Substitutions in a minibinder against an Odoribacter MmcQ/YjbR family protein

The target is an MmcQ/YjbR family DNA-binding protein from Odoribacter.

Target sequence: MCNFALMNIEELREFCLSLEHVEETMPFEEEILVFKVCKKWFCLVFLKGNLRINIKCASDEIVEMREMFPAVSPGFHMNKNYWNTVLIDGSISDSMLKVWIRKSYKLVIAGLTKREKMQWGL

Starting binder sequence: NQELEDELEDLQKQLNFEKDELDNSYFLLKIALEKGSSKAPGIQQKIAETKIKIAKTTIKIIKVKIKLGQ

In silico complex, binder last:
Amino acid sequence: MCNFALMNIEELREFCLSLEHVEETMPFEEEILVFKVCKKWFCLVFLKGNLRINIKCASDEIVEMREMFPAVSPGFHMNKNYWNTVLIDGSISDSMLKVWIRKSYKLVIAGLTKREKMQWGL
Amino acid sequence: NQELEDELEDLQKQLNFEKDELDNSYFLLKIALEKGSSKAPGIQQKIAETKIKIAKTTIKIIKVKIKLGQ
């Protein structure tokens, strides 16, 4: 086993913050990092226990992801119609995690009003 | 009627965002209660405020739908 094969908290932070209009918040110090795009949540990172993230998923993908990937489960403490939890245990590649995080980001942007899109230059 | 259809679409997106805010606040409340955090009352206040926003946006949606003949 080599730790560089698992995405860690710093790599997750770096990737999320590389996306435009993203801010990081820590509403409960030492518990959760929350990444927002245009003030809206798209990715949460759980800092205690096994490394996990919550991401938004499209309605036509969300159940299939849970069925296909043992590391994917209904969003912990979130609306399970919109959120999945992904366990970062090595079974999901770094590249696939980045794809899923970017999809979550894009889903949130797609939900912005015309006024919000104008406000953020989108 | 295109202006009304565009307004309706934006109001529906705003409502979805407000429902997301409500869900986010319930997530934070669950964490606060698990930890015994003094943050719980503030989160409960945010929940109440968000419910008011949702009600207001819902009324706006109804008004636009009436103008569209729904």
């Amino acid at each position: 086993m080599c730790n560089f094969a698992l995405m860690n908290i710093e790599e997750l932070r770096e990737f999320c913050l590389s996306l435009e209009h993203v801010e990081e918040t820590m509403p409960f110090e030492e518990e959760i990092l929350v990444f927002k795009v245009c003030k809206k949540w798209f990715c949460l990172v759980f800092l205690k226990g096994n490394l996990r993230i919550n991401i938004k998923c499209a309605s036509d993908e969300i159940v299939e992801m849970r069925e296909m990937f043992p590391a994917v489960s209904p969003g912990f403490h979130m609306n399970k119609n919109y959120w999945n939890t992904v366990l970062i245990d090595g079974s999901i590649s770094d590249s696939m995690l980045k794809v899923w995080i970017r999809k979550s980001y894009k889903l949130v942007i797609a939900g912005l009003t015309k006024r919000e899109k104008m406000q953020w230059g989108l | 009627n295109q202006e009304l259809e565009d307004e309706l679409e934006d109001l529906q997106k705003q409502l979805n965002f407000e429902k997301d805010e409500l869900d986010n606040s319930y997530f934070l409340l669950k964490i606060a209660l698990e930890k015994g955090s003094s943050k719980a009352p503030g989160i409960q206040q945010k929940i109440a405020e968000t419910k008011i926003k949702i009600a207001k946006t819902t009324i706006k949606i109804i008004k636009v739908k009436i103008k569209l003949g729904q």

All structures and binding effects here are model predictions, so experiments might show something different.

Our model estimates that the first variant, E34R/K35Y, diminishes binding. In the binder's first helix, Glu34 hydrogen-bonds to the target's His77, and Lys35 forms a salt bridge with the target's Glu31. Arg34 only grazes the target's Phe76 and His77, while Tyr35 hydrogen-bonds to Glu31 but has no charge to pair with it. Either loss could be responsible, and the starting design stays.

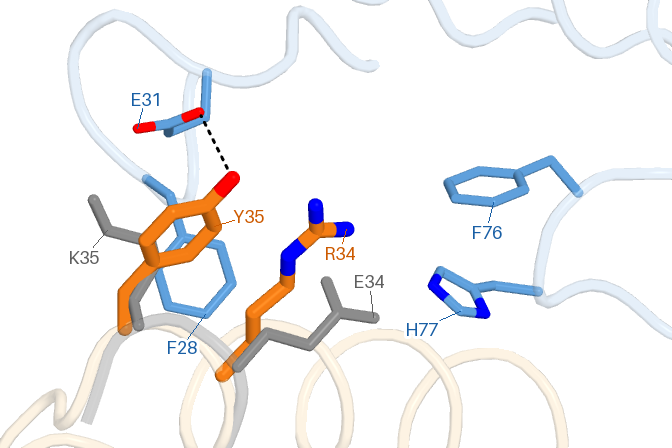
E34R/K35Y near the target's Phe28, Glu31, Phe76 and His77, with old side chains in gray, new ones in orange and target residues in blue. Only one of the repeated predictions is pictured each time, with dashes for its possible hydrogen bonds; the text goes by what most predictions agree on, which may be fewer bonds.

Think of Q14E as a neutral substitution for predicted binding. Gln14, in the first helix, only brushes the target's Thr113, and the similarly sized but charged glutamate does the same. It is not carried forward.

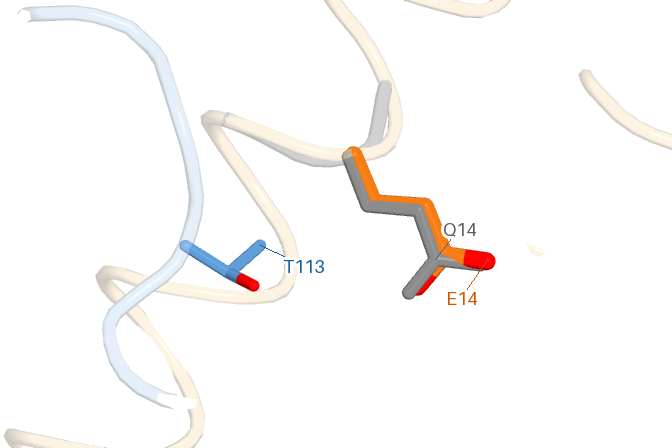
Q14E beside the target's Thr113.

The K30G/A32L variant is judged far worse in predicted binding than the starting design. The binder's Lys30 lies against the target's His77, and its Ala32 against the target's Phe28. The model cannot place the variant reliably, so its contacts are unknown. Glycine may loosen the first helix, or leucine may crowd a space suited to alanine.

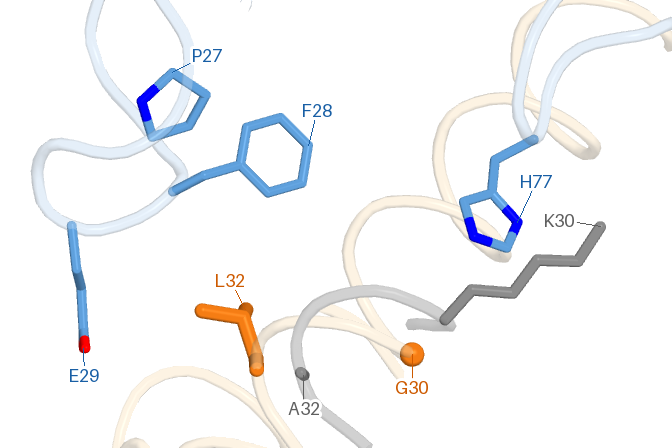
K30G/A32L with the target's Pro27, Phe28, Glu29 and His77.

Our model suggests that N24M/L28Y hinders recognition of the target. Asn24 rests on the target's Trp41, and Met24 extends that contact to Leu44 and Met78. However, Tyr28 keeps only the target's Pro27 and Phe28, giving up the Trp41 contact that Leu28 makes.

Elsewhere, the binder's Lys13 gains a backbone hydrogen bond to the target's Ala110, but its Phe27 loses Trp41 and Leu44, and its Asp23 loses a hydrogen bond to Asn79. The larger side chains may disturb the fit of their neighbors.

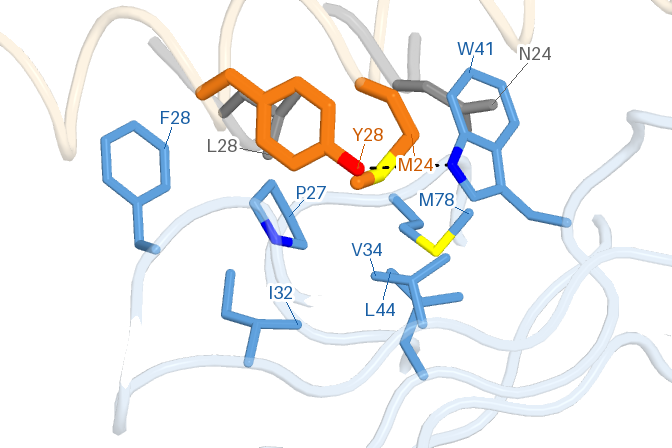
N24M/L28Y with the target's Pro27, Phe28, Ile32, Val34, Trp41, Leu44 and Met78.

As for D10R/E34V, the binder ends up with far weaker predicted binding. Asp10, early in the first helix, sits against the target's Thr113 and Lys114 and hydrogen-bonds to the Lys114 backbone. The variant has no dependable modelled position. Arginine plausibly repels this positively charged stretch of the target, and valine cannot reproduce Glu34's hydrogen bond to His77. The starting design remains the best design so far.

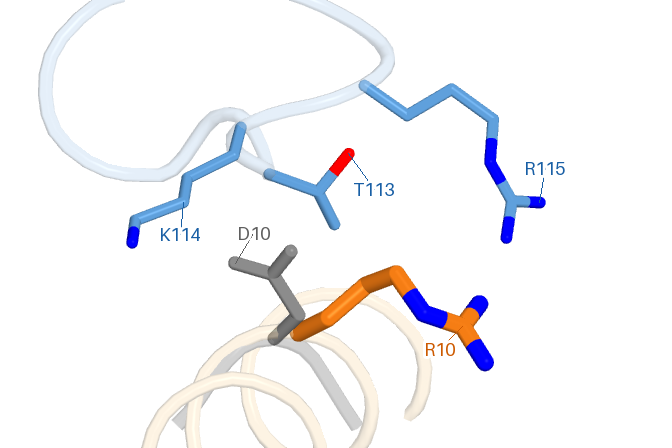
D10R, laid onto the earlier design's pose, near the target's Thr113, Lys114 and Arg115.

Our model estimates that Q14E/I66K boosts binding. Glu14 again only skims the target's Thr113, and position 66, in the binder's second helix, makes no lasting target contact as isoleucine or lysine. Since Q14E alone is neutral, the gain probably comes from I66K or from the combination, though the contacts do not explain it. Both substitutions are carried forward.

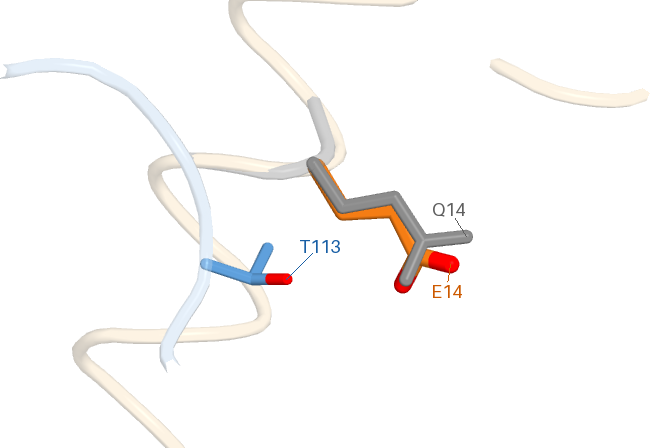
Q14E next to the target's Thr113.

Think of G42A as making no real difference to predicted binding. Alanine generally suits a helix better than glycine, but neither engages the target from this spot in the second helix. Gly42 stays.

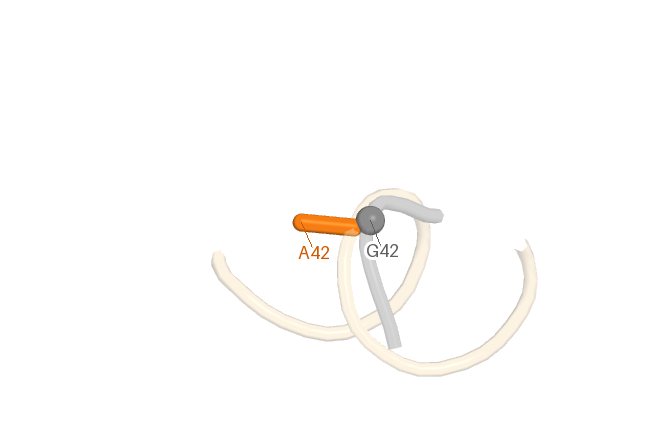
G42A, with no target residue close enough to be drawn.

The F17L variant is judged better in predicted binding than the best design so far. Phe17, in the first helix, lies against the target's Lys40. Leu17 keeps that contact and also reaches the target's Leu112, although the binder's Lys13 loses touch with Gly111. The smaller, more flexible side chain seems to fit more comfortably between the nonpolar stem of Lys40 and Leu112. F17L joins Q14E/I66K in the best design so far.

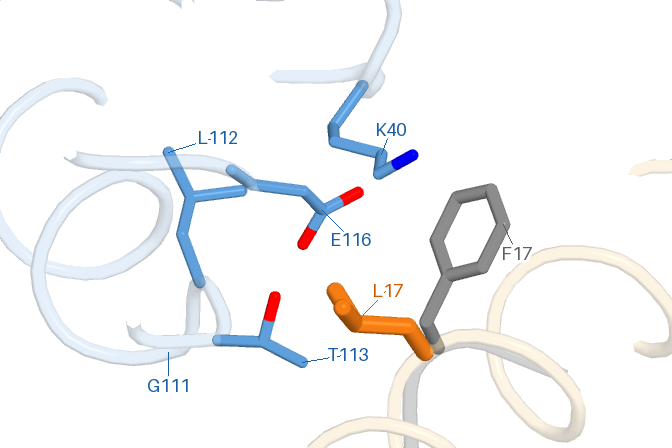
F17L among the target's Lys40, Gly111, Leu112, Thr113 and Glu116.

Our model suggests that L17I/L28Q severely hinders recognition of the target. Isoleucine, which branches closer to the backbone than leucine, keeps the target's Lys40 but misses Leu112. Gln28 retains the target's Pro27, Phe28 and Trp41, but puts a polar amide against these nonpolar rings.

The binder's Phe27 picks up the target's Phe28, and its Ser37 gains a hydrogen bond to Glu29. Meanwhile its Asp23, Ile31 and Ala32 lose the target's Asn79, Ile32 and Phe28, respectively. Either substitution could lie behind the drop, and both leucines stay.

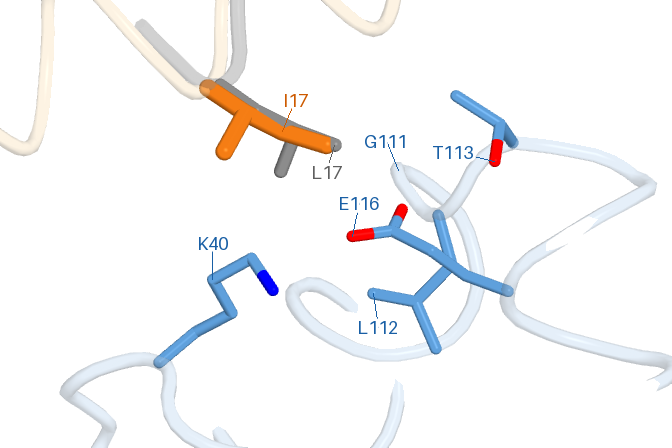
L17I among the target's Lys40, Gly111, Leu112, Thr113 and Glu116.

As for L17N/Q45R, the binder is expected to bind less well. Asn17 keeps the target's Lys40 and trades the Leu112 contact for a hydrogen bond to the backbone of Gly111. Position 45, in the second helix, has no sustained contact before or after. The short amide may be a poor exchange for leucine, though an indirect effect of Arg45 cannot be excluded.

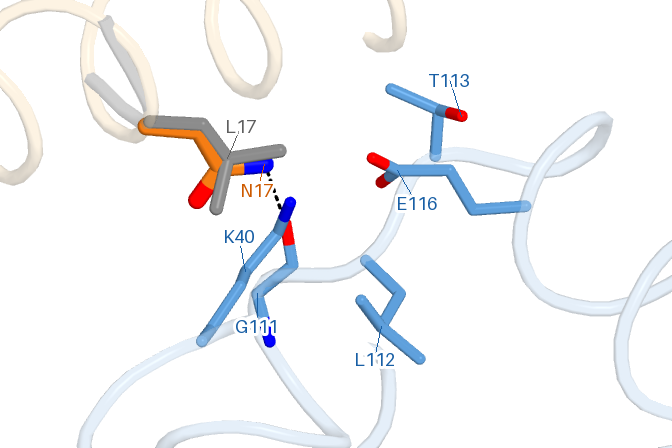
L17N among the target's Lys40, Gly111, Leu112, Thr113 and Glu116.

Our model estimates that F27L/K30S weakens binding. The binder's Phe27 nestles among the target's Ile32, Trp41, Leu44, Phe46, His77 and Met78. Leu27 reaches only Trp41, Phe46 and His77, and Ser30 hardly meets the His77 that Lys30 leans on.

The binder's Ile31 gains contact with the target's Glu31, but its Asp23 and Glu34 lose their hydrogen bonds to Asn79 and His77. The smaller side chains probably leave this largely hydrophobic pocket and its rim underfilled.

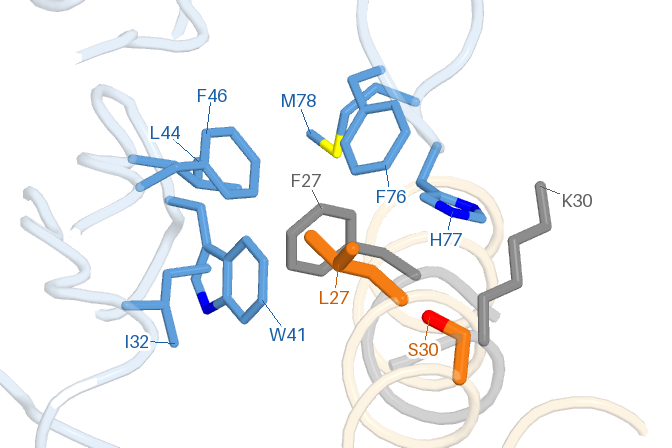
F27L/K30S with the target's Ile32, Trp41, Leu44, Phe46, Phe76, His77 and Met78.

Think of I31T/E34M as a downgrade to predicted binding. In the best design so far, Ile31 touches the target's Phe28, Ile32 and His77, whereas the smaller, more polar Thr31 keeps only Phe28. Met34 scarcely reaches His77, which Glu34 both rests on and hydrogen-bonds to. Both substitutions loosen the hold on that histidine, a likely reason for the decline.

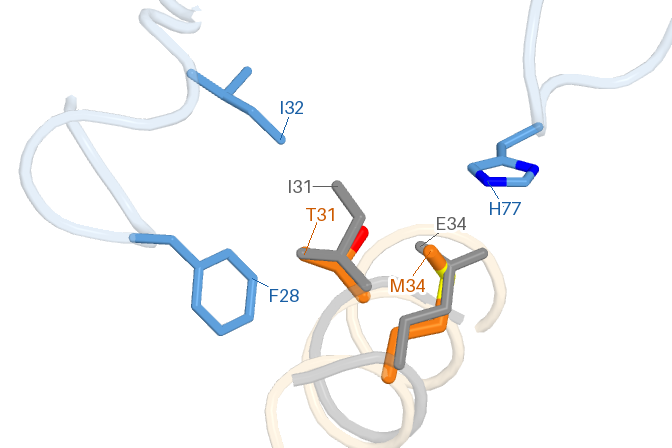
I31T/E34M with the target's Phe28, Ile32 and His77.

The K13I/D20K variant is judged far worse in predicted binding than the best design so far. The binder's Lys13 lies along the target's Thr113 and hydrogen-bonds to the backbone of Ala110, despite the like charge of Lys117 nearby. The binder's Asp20 forms a salt bridge with the target's Lys56.

The model finds no trustworthy arrangement for the variant. Isoleucine's side chain cannot hydrogen-bond, and Lys20 would face another positive charge, so either could be at fault.

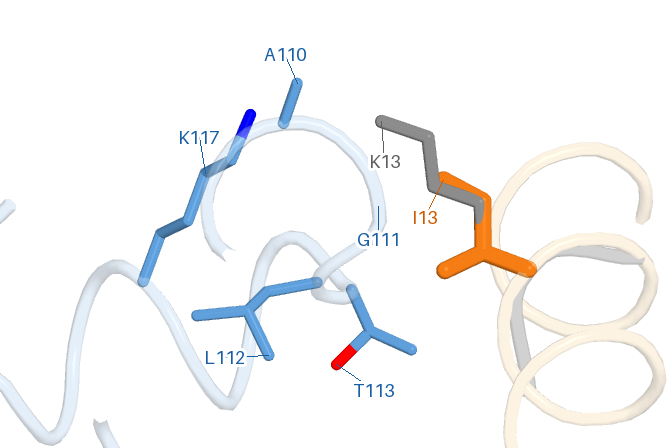
K13I, laid onto the earlier design's pose, near the target's Ala110, Gly111, Leu112, Thr113 and Lys117.

Our model suggests that L17Q/K39A has little effect on recognition of the target. Gln17 loses the target's Leu112 but keeps Lys40 and hydrogen-bonds to both Glu116 and the Gly111 backbone. In the second helix, Ala39 gives up Lys39's contact with the target's Phe28 and its hydrogen bond to the Pro27 backbone.

Glutamine's longer reach may let it compensate where asparagine does not. Both substitutions could be harmless, or their effects could cancel, and neither is kept.

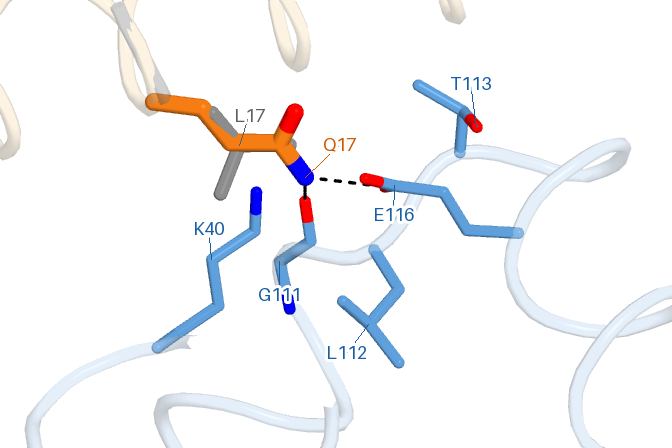
L17Q among the target's Lys40, Gly111, Leu112, Thr113 and Glu116.

As for L28Y on its own, the binder ends up with weaker predicted binding. Tyr28 touches the target's Pro27, Phe28 and Trp41 just as Leu28 does, so the contacts alone give no explanation. Together with the earlier tyrosine and glutamine variants, this suggests that the site prefers a medium-sized, fully nonpolar side chain.

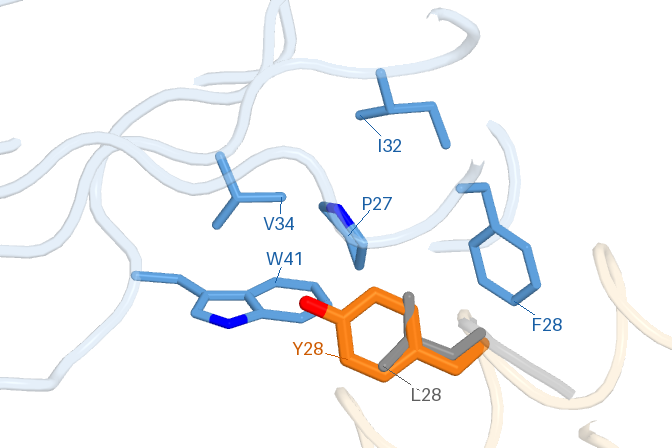
L28Y with the target's Pro27, Phe28, Ile32, Val34 and Trp41.

Our model estimates that E14D/L17F diminishes binding. Asp14 forms a salt bridge with the target's Arg115, where Glu14 only brushes Thr113. Phe17 keeps the target's Lys40 but loses Leu112, and the binder's Lys13 regains Gly111 while losing its hydrogen bond to Ala110. The result agrees with the earlier preference for leucine over phenylalanine, and the new salt bridge does not rescue the pair.

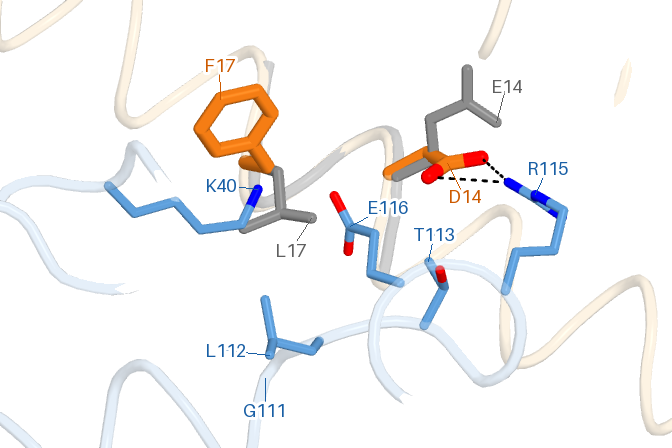
E14D/L17F with the target's Lys40, Gly111, Leu112, Thr113, Arg115 and Glu116.

Think of E14Q/G36S as neutral for predicted binding. Gln14 is as marginally involved with the target's Thr113 as Glu14 is, and position 36, in the loop between the binder's helices, makes no persistent contact as glycine or serine. This supports the inference that I66K matters more than Q14E. Neither new substitution is adopted.

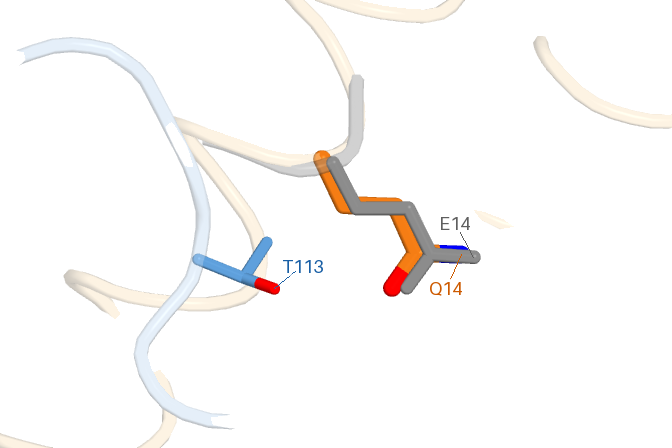
E14Q beside the target's Thr113.

The best design overall carries Q14E/F17L/I66K. It is predicted to bind far better than the starting design, and its interface is modelled with confidence.

Final binder sequence: NQELEDELEDLQKELNLEKDELDNSYFLLKIALEKGSSKAPGIQQKIAETKIKIAKTTIKIIKVKKKLGQ

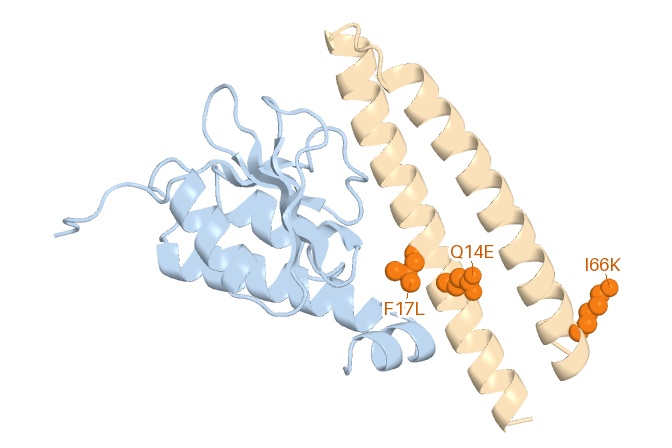
The whole final complex, with the target in pale blue, the binder in pale orange and the side chains that differ from the start as orange spheres.

For this target, the predictions favor a long first helix with a hydrophobic cluster and polar contacts on either side. In that cluster, the binder's Phe27 fills the pocket around the target's Trp41, Leu44 and Phe46, while Leu28, Ile31 and a small Ala32 meet the target's Phe28 and its neighbors. Leucine is favored at position 17, against the target's Lys40 and Leu112, with glutamine a possible alternative.

The predictions also favor keeping the binder's acidic Asp6 and Asp10 by the target's Lys114, Asp20 by Lys56 and Asp23 by Asn79. The binder's Lys13 supplies a hydrogen bond to the target's backbone, its Lys30 and Glu34 hold His77, and its Lys35 pairs with Glu31. Much of this rests on paired substitutions or on modelled contacts alone, so individual contributions are uncertain. Away from the interface, lysine appears preferable at position 66, while positions 14, 36 and 42 seem to tolerate modest changes.

The predictions argue against tyrosine at position 28 and phenylalanine at 17. Less directly, they discourage positive charges at 10 or 20, smaller or polar replacements in the hydrophobic cluster, and giving up the hydrogen bond to the target's His77. A new salt bridge or a wider contact does not by itself ensure better predicted binding.